The target is a probable L-asparaginase (ansA) from Deinococcus radiodurans.

Target sequence: MPASLPRLALIHTGGTIASRPSPDGRGLTPQTPPALPGLEGVQVSEHQPFNLPSPHVTPAHMQQLAHLIEQLAGGHDAVVVTHGTDTLEETAFFLHLCLPAGLPVVLTGSMRHAEEVSWDGPGNLLDAAQVALCPQTAGRGPLVVFGGDIFDARTVTKVHTSAVDAFGGYPGPIGRIDRTAAGPQVHYFARPEPRPTFRPVTLERRVEILYAYAGWQGEGYAGALERADGLVIAALGTGNLPPELLPLIAATDKPVVLATRTHAGPILPVYGYAGGGATLVEAGAIPASFLNAHKARLLLLVLLNLGASREDIRRVFTQGVF

The site we will examine is formed mainly by a loop in the second half of the chain, together with the helices and loops near the C-terminus. Our binder is an 80-residue minibinder that initially has no reliable placement on the target.

Starting sequence: SKVTIELRVDSPEEARKIAWEILQLARKYGAEVYFYVENGKVTFTIEVNDPEEAERIAEEIKKLAEELGLKVEVEVREKE

Here is the predicted structure of the unmutated complex.
């Protein structure tokens, strides 16, 4: 075995990138573990901790994946993870929270399967591997690579149900990879930032999400609060809720995090009417900063399993220390 | 001591035809799988602790290659 080759761990978890239509017409079946075409001079180890469509992936699977990556770190220079696209952004964010930034980890998937014209799997996989092995990637923590764009795990989200360029987010990609006649070019628009690593032992705590809408009066709030150790509410606009929620939030010591149902932008608690974000924060709600609801849920879940106080949880969310 | 099975395949295209089966075979035996590409050729490496398992794996690989119509080179050697 050549002793000086770069060492890449390729971890398959499922999704369309690892699927093809079944011969019986029942849908997609697991197929075609991709070899990395055109990636010369790299030793690749292959792993498959689970093989799931992304809607079946849970935080427990994400923790299992994080543990595998830590086990592989001593023997590898980079990691690529293939994952179904519906929850890829949640796995990426969980890994961002729970892995140290030193080892490059790049997640990708595909919108099309192997038998479709212009199948995007091989291109995304090759791009992910080349980004993961690029020297400038070191220290950035987990990234998502899709359609030549490189995304930060904190902000990336699936913005279209079916388009090949399905991933976006605010403020957008942090870099690009383009293939040229002279080879791949990787460009980053920002420098990496230091951040903490969170290391929960278990994930037994529960966090539920509620979704605000016009005319919502808090239906489901009491039941969700009873079942959960903390809540996230996908609130309106900059973090506003109907007035009925204000006394409910004031009455609990459990953390209630405000995210927005809006596509982008931070929670800005500036409105003072009953249920306005300023009143909710005064009553004890925690603004999610720029995290969407399902990423806020993961951060809250991790913090609760670490035994963080409500005050510590508020500090992490509001200071953006993640 | 560790024993390795090396499988050489003439192209990435041919390697893709067998790669999934190699991964599944290695999992059956609890073995680690590595590959690299050099000059357009792909080498898979499978590591096991038991020379008898290595010979069985090598024979299964040869059968898989035949079923898929692939010409492959398979070599078993003891790791340093």
């Amino acid at each position: 075995m050549p002793a000086s080759l770069p060492r890449l761990a390729l971890i398959h978890t499922g999704g369309t990138i690892a699927s093809r239509p079944s011969p019986d017409g029942r849908g997609l079946t697991p197929q075609t573990p991709p070899a990395l075409p055109g990636l010369e001079g790299v030793q690749v180890s292959e792993h498959q901790p689970f093989n799931l469509p992304s809607p079946h992936v849970t935080p427990a699977h994400m923790q299992q994946l994080a543990h595998l990556i830590e086990q592989l770190a001593g023997g590898h220079d980079a990691v690529v993870v293939t994952h179904g696209t519906d929850t890829l952004e949640e796995t990426a964010f969980f890994l961002h929270l729970c892995l140290p930034a030193g080892l490059p980890v790049v997640l990708t998937g595909s919108m099309r399967h192997a038998e479709e014209v212009s199948w995007d799997g091989p291109g995304n996989l090759l791009d992910a591997a080349q980004v993961a092995l690029c020297p400038q990637t070191a220290g950035r923590g987990p990234l998502v690579v899709f359609g030549g764009d490189i995304f930060d795990a904190r902000t990336v989200t699936k913005v279209h149900t079916s388009a090949v360029d399905a991933f976006g987010g605010y403020p957008g990609p942090i870099g690009r990879i383009d293939r040229t006649a002279a080879g791949p070019q990787v460009h980053y628009f920002a420098r990496p930032e230091p951040r903490p690593t969170f290391r929960p032992v278990t994930l037994e705590r529960r966090v539920e999400i509620l979704y605000a809408y016009a005319g919502w009066q808090g239906e489901g709030y009491a039941g969700a609060l009873e079942r959960a150790d903390g809540l996230v509410i996908a609130a309106l606009g900059t973090g506003n809720l109907p007035p009925e929620l204000l006394p409910l939030i004031a009455a609990t010591d459990k953390p209630v995090v405000l995210a927005t149902r809006t596509h982008a932008g931070p929670i800005l608690p500036v409105y003072g009417y009953a249920g306005g974000g300023a009143t909710l924060v005064e009553a004890g709600a925690i603004p999610a900063s720029f995290l969407n609801a399902h990423k806020a849920r993961l951060l809250l879940l991790v913090l609760l399993n670490l035994g963080a106080s409500r005050e510590d949880i508020r500090r992490v969310f509001t200071q953006g220390v993640f | 001591s560790k024993v390795t099975i090396e499988l050489r395949v003439d192209s990435p295209e041919e390697a893709r035809k067998i790669a999934w089966e190699i991964l599944q075979l290695a999992r059956k035996y609890g073995a680690e799988v590595y590959f690299y590409v050099e000059n357009g050729k792909v080498t898979f490496t499978i590591e096991v602790n038991d020379p008898e398992e290595a010979e069985r794996i090598a024979e299964e690989i040869k059968k898989l290659a035949e079923e898929l119509g692939l010409k492959v080179e398979v070599e078993v050697r003891e790791k340093e």

Every structure and outcome here is predicted, and none is measured. Each candidate is made from the best design so far, the incumbent, and compared with it.

## Candidate 1

Is p.Ala19Leu/p.Gln24Phe/p.Arg27Tyr tolerated without loss of affinity?

Result: Yes, but only in that predicted binding stays equally poor.

All three replacements make the binder's first helix more hydrophobic. Aromatic rings can anchor an interface, yet these produce no credible placement, and the starting design remains the incumbent.

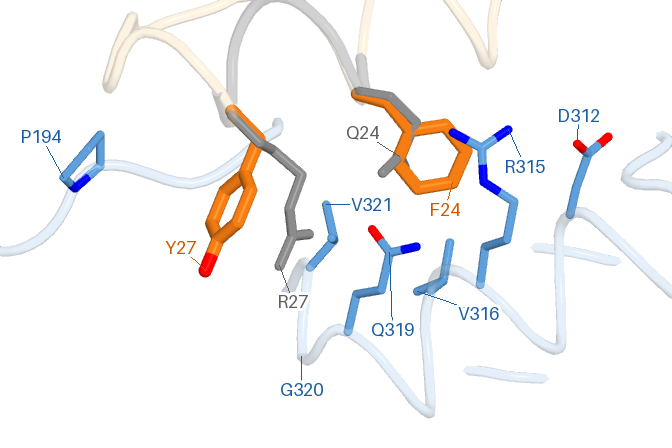
Replacements p.Gln24Phe/p.Arg27Tyr near target Asp312, Arg315 and Val321, with the old binder overlaid on the new pose, old side chains gray, new ones orange and target residues blue. These views use one predicted model apiece and draw its polar contacts as dashes; only those that persist from model to model count as bonds in the text.

## Candidate 2

Is binding lower or higher after p.Pro12Arg/p.Gln24Glu/p.Tyr34Ile?

Result: Neither; the prediction is as poor as before.

The binder gains two charged residues in helix 1 and a branched hydrophobic one in strand 2. It still finds no dependable position, so there are no contacts to interpret and we keep none of these changes.

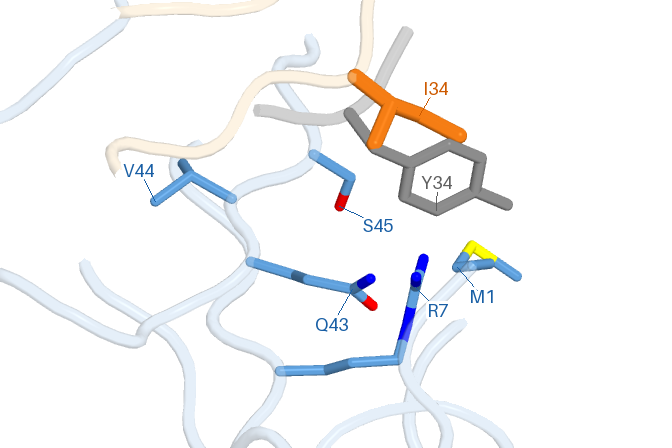
Replacement p.Tyr34Ile with target Met1, Arg7, Gln43, Val44 and Ser45.

## Candidate 3

Would you expect p.Gln24Phe alone to help the binder engage the target?

Result: No, modelled engagement seems unaffected.

Exchanging an amide for a ring on helix 1 is not enough to settle the binder anywhere. The incumbent stands.

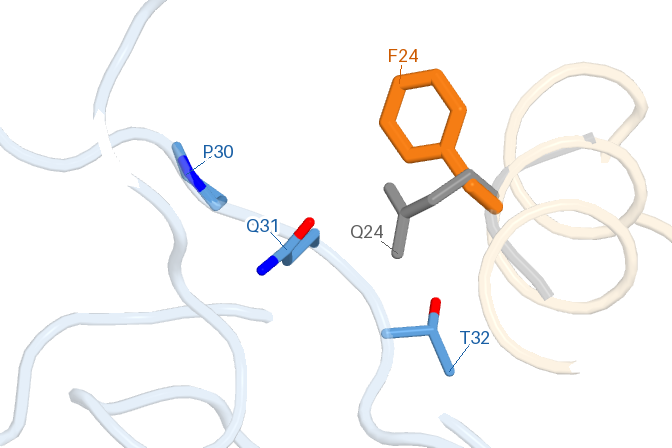
Replacement p.Gln24Phe with target Pro30, Gln31 and Thr32, the old binder overlaid on the new pose.

## Candidate 4

Does p.Gly40Phe strengthen binding?

Result: No, computed binding remains just as poor.

A flexible glycine in a binder loop gives way to a bulky aromatic residue, and the placement stays uncertain. We continue from the starting design.

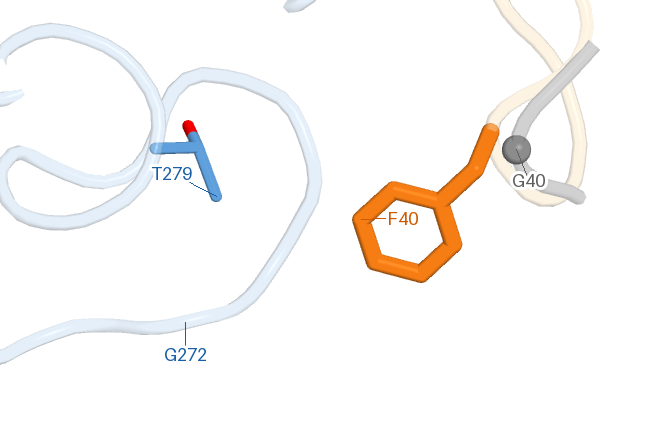
Replacement p.Gly40Phe with target Gly272 and Thr279, the old binder overlaid on the new pose.

## Candidate 5

Can you say whether p.Gln24Phe/p.Arg27Trp/p.Tyr34Glu/p.Glu47Arg hurts or helps binding?

Result: It is predicted to help greatly, and this becomes the incumbent.

The binder now has a defined position. On helix 1, Phe24 rests against target Asp312, Arg315, Val316 and Val321. One turn along, Trp27 lies against target Pro196, Gly320 and Val321 and hydrogen-bonds to the backbone of Gln319. On strand 2, the binder's Glu34 touches target Thr197 and forms a salt bridge with Arg199. Binder Arg47, on strand 3, makes no lasting contact.

A reasonable reading is that two rings cover a largely nonpolar patch while an acid meets a nearby positive charge. No single replacement can take the credit, and Phe24 has already proved insufficient alone.

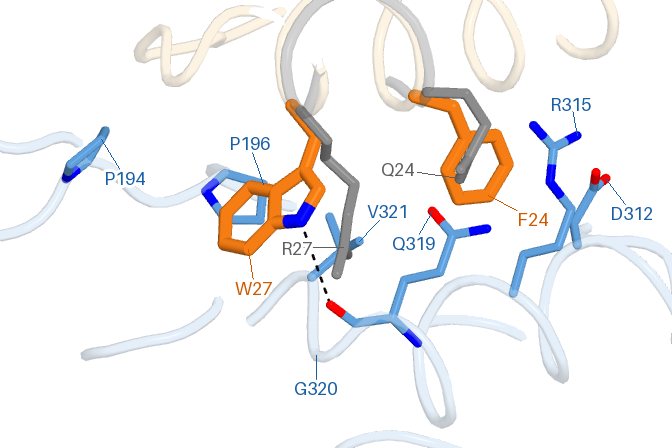
Replacements p.Gln24Phe/p.Arg27Trp with target Pro196, Asp312, Arg315, Gln319 and Val321, the old binder overlaid on the new pose.

## Candidate 6

Is p.Glu6Thr/p.Ala19Leu/p.Val33Thr something we would regret ordering?

Result: No, predicted binding improves, and all three replacements carry forward.

Binder positions 6, in strand 1, and 19, in helix 1, have no stable target contact before or after. On strand 2, Thr33 keeps valine's backbone hydrogen bond with target Thr197 but gives up its contact with Pro196. These contacts do not explain the gain. Threonine suits strands and leucine can fill a core, so an effect on the binder's own fold is possible.

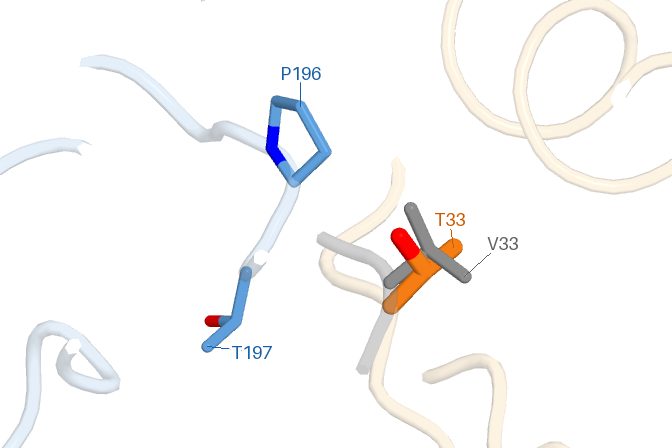
Replacement p.Val33Thr with target Pro196 and Thr197.

## Candidate 7

Is p.Glu34Gln/p.Glu73Thr tolerated without loss of affinity?

Result: Not quite; predicted affinity falls slightly, and the incumbent stays.

Binder Gln34 touches target Pro100 and Thr197, but offers Arg199 a hydrogen bond where glutamate makes a salt bridge. Position 73, in strand 4, stays out of the interface. Elsewhere, binder Thr33 gains a backbone hydrogen bond to target Thr197, and binder Trp20 loses contact with target Val316. Losing the charge pair plausibly explains the small cost, although the two replacements are not separated here.

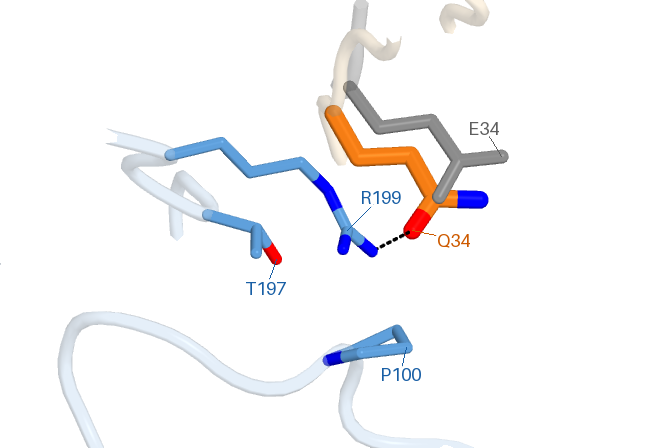
Replacement p.Glu34Gln with target Pro100, Thr197 and Arg199.

## Candidate 8

Is binding lower or higher after p.Trp27His?

Result: Neither; it is computed to be essentially the same.

The smaller ring on helix 1 preserves the hydrogen bond to the target's Gln319 backbone and the contact with Val321, while letting go of Pro196 and Gly320. Both rings can donate a hydrogen bond, and tryptophan's extra surface appears dispensable. With nothing gained, Trp27 stays.

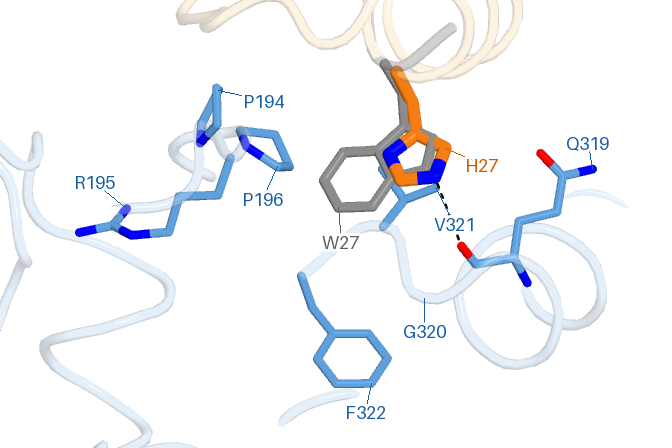
Replacement p.Trp27His with target Pro196, Gln319, Gly320 and Val321.

## Candidate 9

Would you expect p.Leu7Phe to help the binder engage the target?

Result: No, predicted engagement is about the same.

Neither side chain at this strand 1 position makes persistent contact with the target, so the larger one presumably has nothing to add to the interface. We retain Leu7.

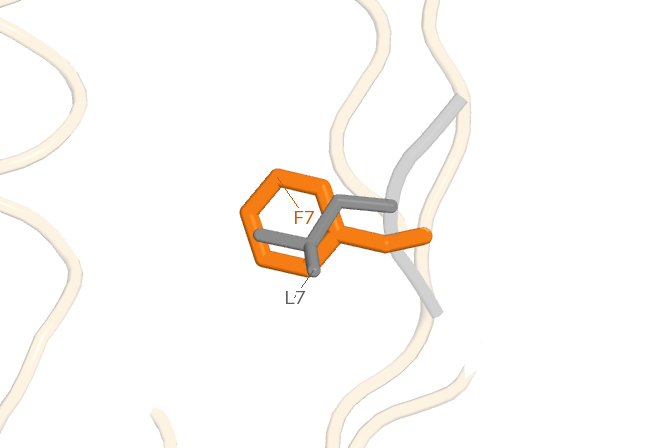
Replacement p.Leu7Phe, with no target residue near enough to draw.

## Candidate 10

Does p.Thr33Ile strengthen binding?

Result: No, modelled binding hardly changes, and the incumbent holds.

Binder Ile33 adds nonpolar contact with target Pro196 and keeps the backbone hydrogen bond with Thr197, while binder Trp20 loses touch with target Val316. Valine, threonine and isoleucine all branch at the beta carbon and favor strands, which suggests that backbone pairing matters more here than the choice among them.

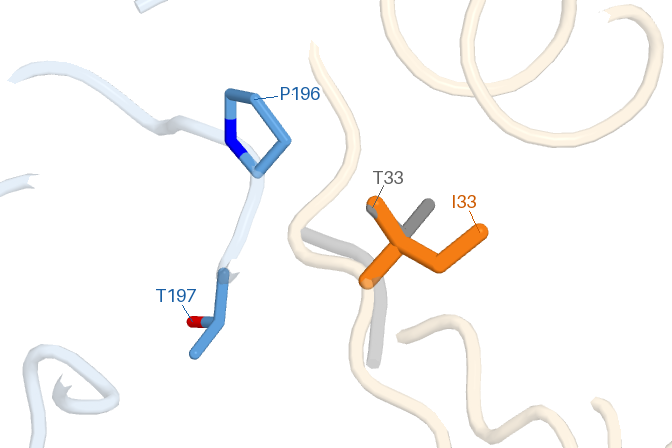
Replacement p.Thr33Ile with target Pro196 and Thr197.

## Candidate 11

What do you say: does p.Lys28Glu/p.Thr33Ile/p.Glu38Arg hurt or help binding?

Result: It is predicted to hurt, so we discard it.

Binder Ile33 again meets target Pro196 and pairs with Thr197. Binder Phe35 gains contact with target Phe198, and binder Trp20 again parts from target Val316. Position 28, on helix 1, has no regular target partner either way. Glu38 on strand 2 has none either, but its replacement brings a positive charge close to target Arg199.

Since Ile33 alone is neutral, repulsion between the arginines is the likeliest cause, though Glu28 may contribute.

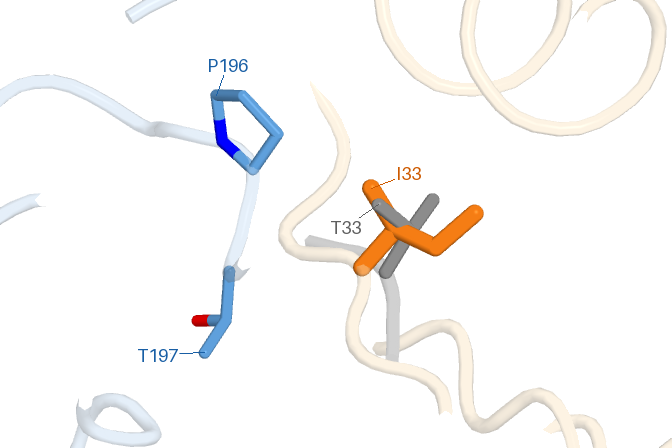
Replacement p.Thr33Ile in this candidate, beside target Pro196 and Thr197.

## Candidate 12

Would we regret ordering p.Leu23Ile/p.Thr33Val/p.Lys71Glu/p.Glu73Thr?

Result: No, binding is expected to improve, and this becomes the incumbent.

On helix 1, Leu23 only grazes target Pro196 and Phe198, whereas Ile23 sits against both. Binder Val33 recovers its contact with target Pro196 and retains the backbone bond with Thr197. Binder positions 71, in a loop, and 73 remain outside the interface.

Closer nonpolar packing around the target's proline and phenylalanine may explain the gain. Restoring the proline contact with Ile33 brings no benefit by itself, which points toward Ile23, but that replacement is not tested alone.

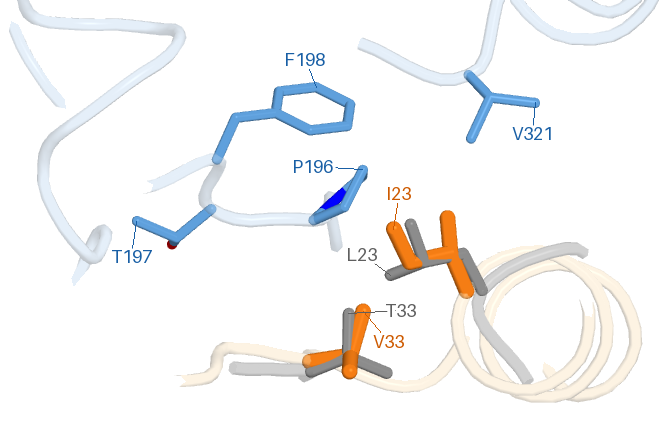
Replacements p.Leu23Ile/p.Thr33Val with target Pro196, Thr197, Phe198 and Val321.

## Candidate 13

Is p.Val37Ile tolerated without loss of affinity?

Result: Yes, with predicted affinity about unchanged.

This strand 2 position makes no sustained target contact with either residue. Binder Trp20 loses its contact with target Val316, apparently at little cost. The incumbent keeps Val37.

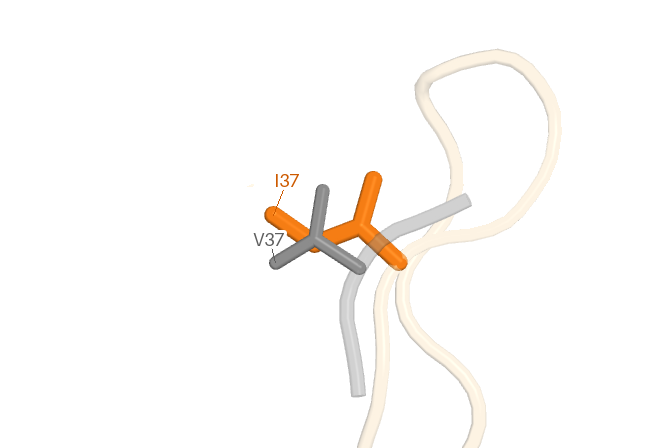
Replacement p.Val37Ile, with no target residue near enough to draw.

## Candidate 14

Is binding lower or higher after p.Trp27Phe?

Result: Neither; the prediction is much the same, and Trp27 stays.

In this incumbent, binder Trp27 lies against target Arg195, Pro196, Gly320 and Val321, without its earlier hydrogen bond. Phenylalanine keeps only Gly320 and Val321. Nearby, binder Phe24 trades target Asp312 for Gln319, binder Ile23 loses target Phe198, and binder Glu21 is no longer close to the like charge of target Asp312. Less repulsion may offset less packing, and a hydrogen bond donor at position 27 seems optional.

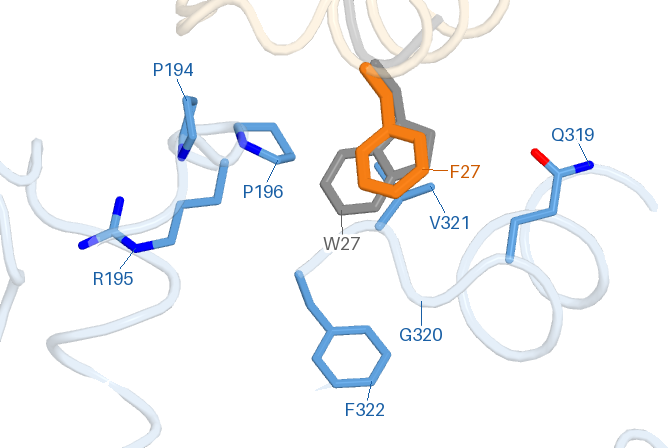
Replacement p.Trp27Phe with target Arg195, Pro196, Gln319, Gly320 and Val321.

## What the target wants

The best design is candidate 12, which also inherits changes from candidates 5 and 6. Its predicted binding is far better than that of the start, with moderate confidence in the modelled interface.

Final sequence: SKVTITLRVDSPEEARKILWEIIFLAWKYGAEVEFYVENGKVTFTIRVNDPEEAERIAEEIKKLAEELGLEVTVEVREKE

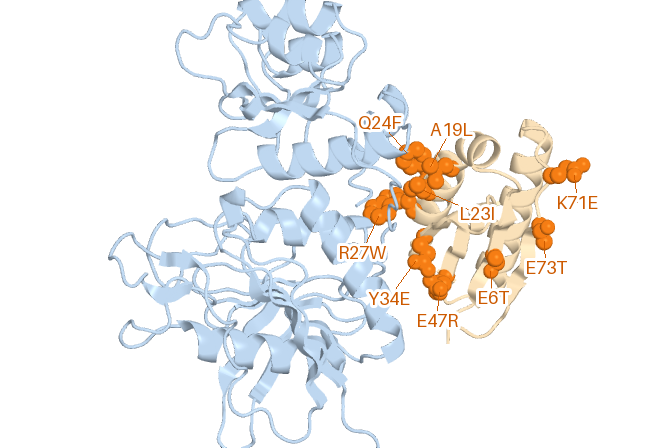
The whole final complex, with the target pale blue, the binder pale orange and side chains that differ from the start as orange spheres.

The predictions favor a helix with a hydrophobic, largely aromatic face. Binder Trp20, present from the start, lies against target Phe198, Leu303, Leu306, Ala308, Asp312 and Val316. Binder Ile23 fits against target Pro196 and Phe198, and binder Phe24 covers target Val316 and Val321. At position 27, tryptophan, histidine and phenylalanine all reach target Val321 and fare similarly. At the edge, binder Glu21 forms a salt bridge with target Arg315, though it also sits near Asp312.

They also favor a strand running along the target's loop. A beta-branched residue at binder position 33 pairs its backbone with target Thr197, and binder Glu32 touches target Pro194. Binder Phe35 meets target Phe198 and Leu306. Target Arg199 is engaged by the binder's Glu34 through a salt bridge, Phe35 through a backbone hydrogen bond and Tyr36 through packing.

What should we avoid? The predictions argue against a positive charge near target Arg199 and, more mildly, against neutralizing binder Glu34, although both lessons come from combined replacements. Nor do they support relying on helix aromatics alone: a credible interface first appears when those rings arrive together with strand replacements that include the acid at position 34.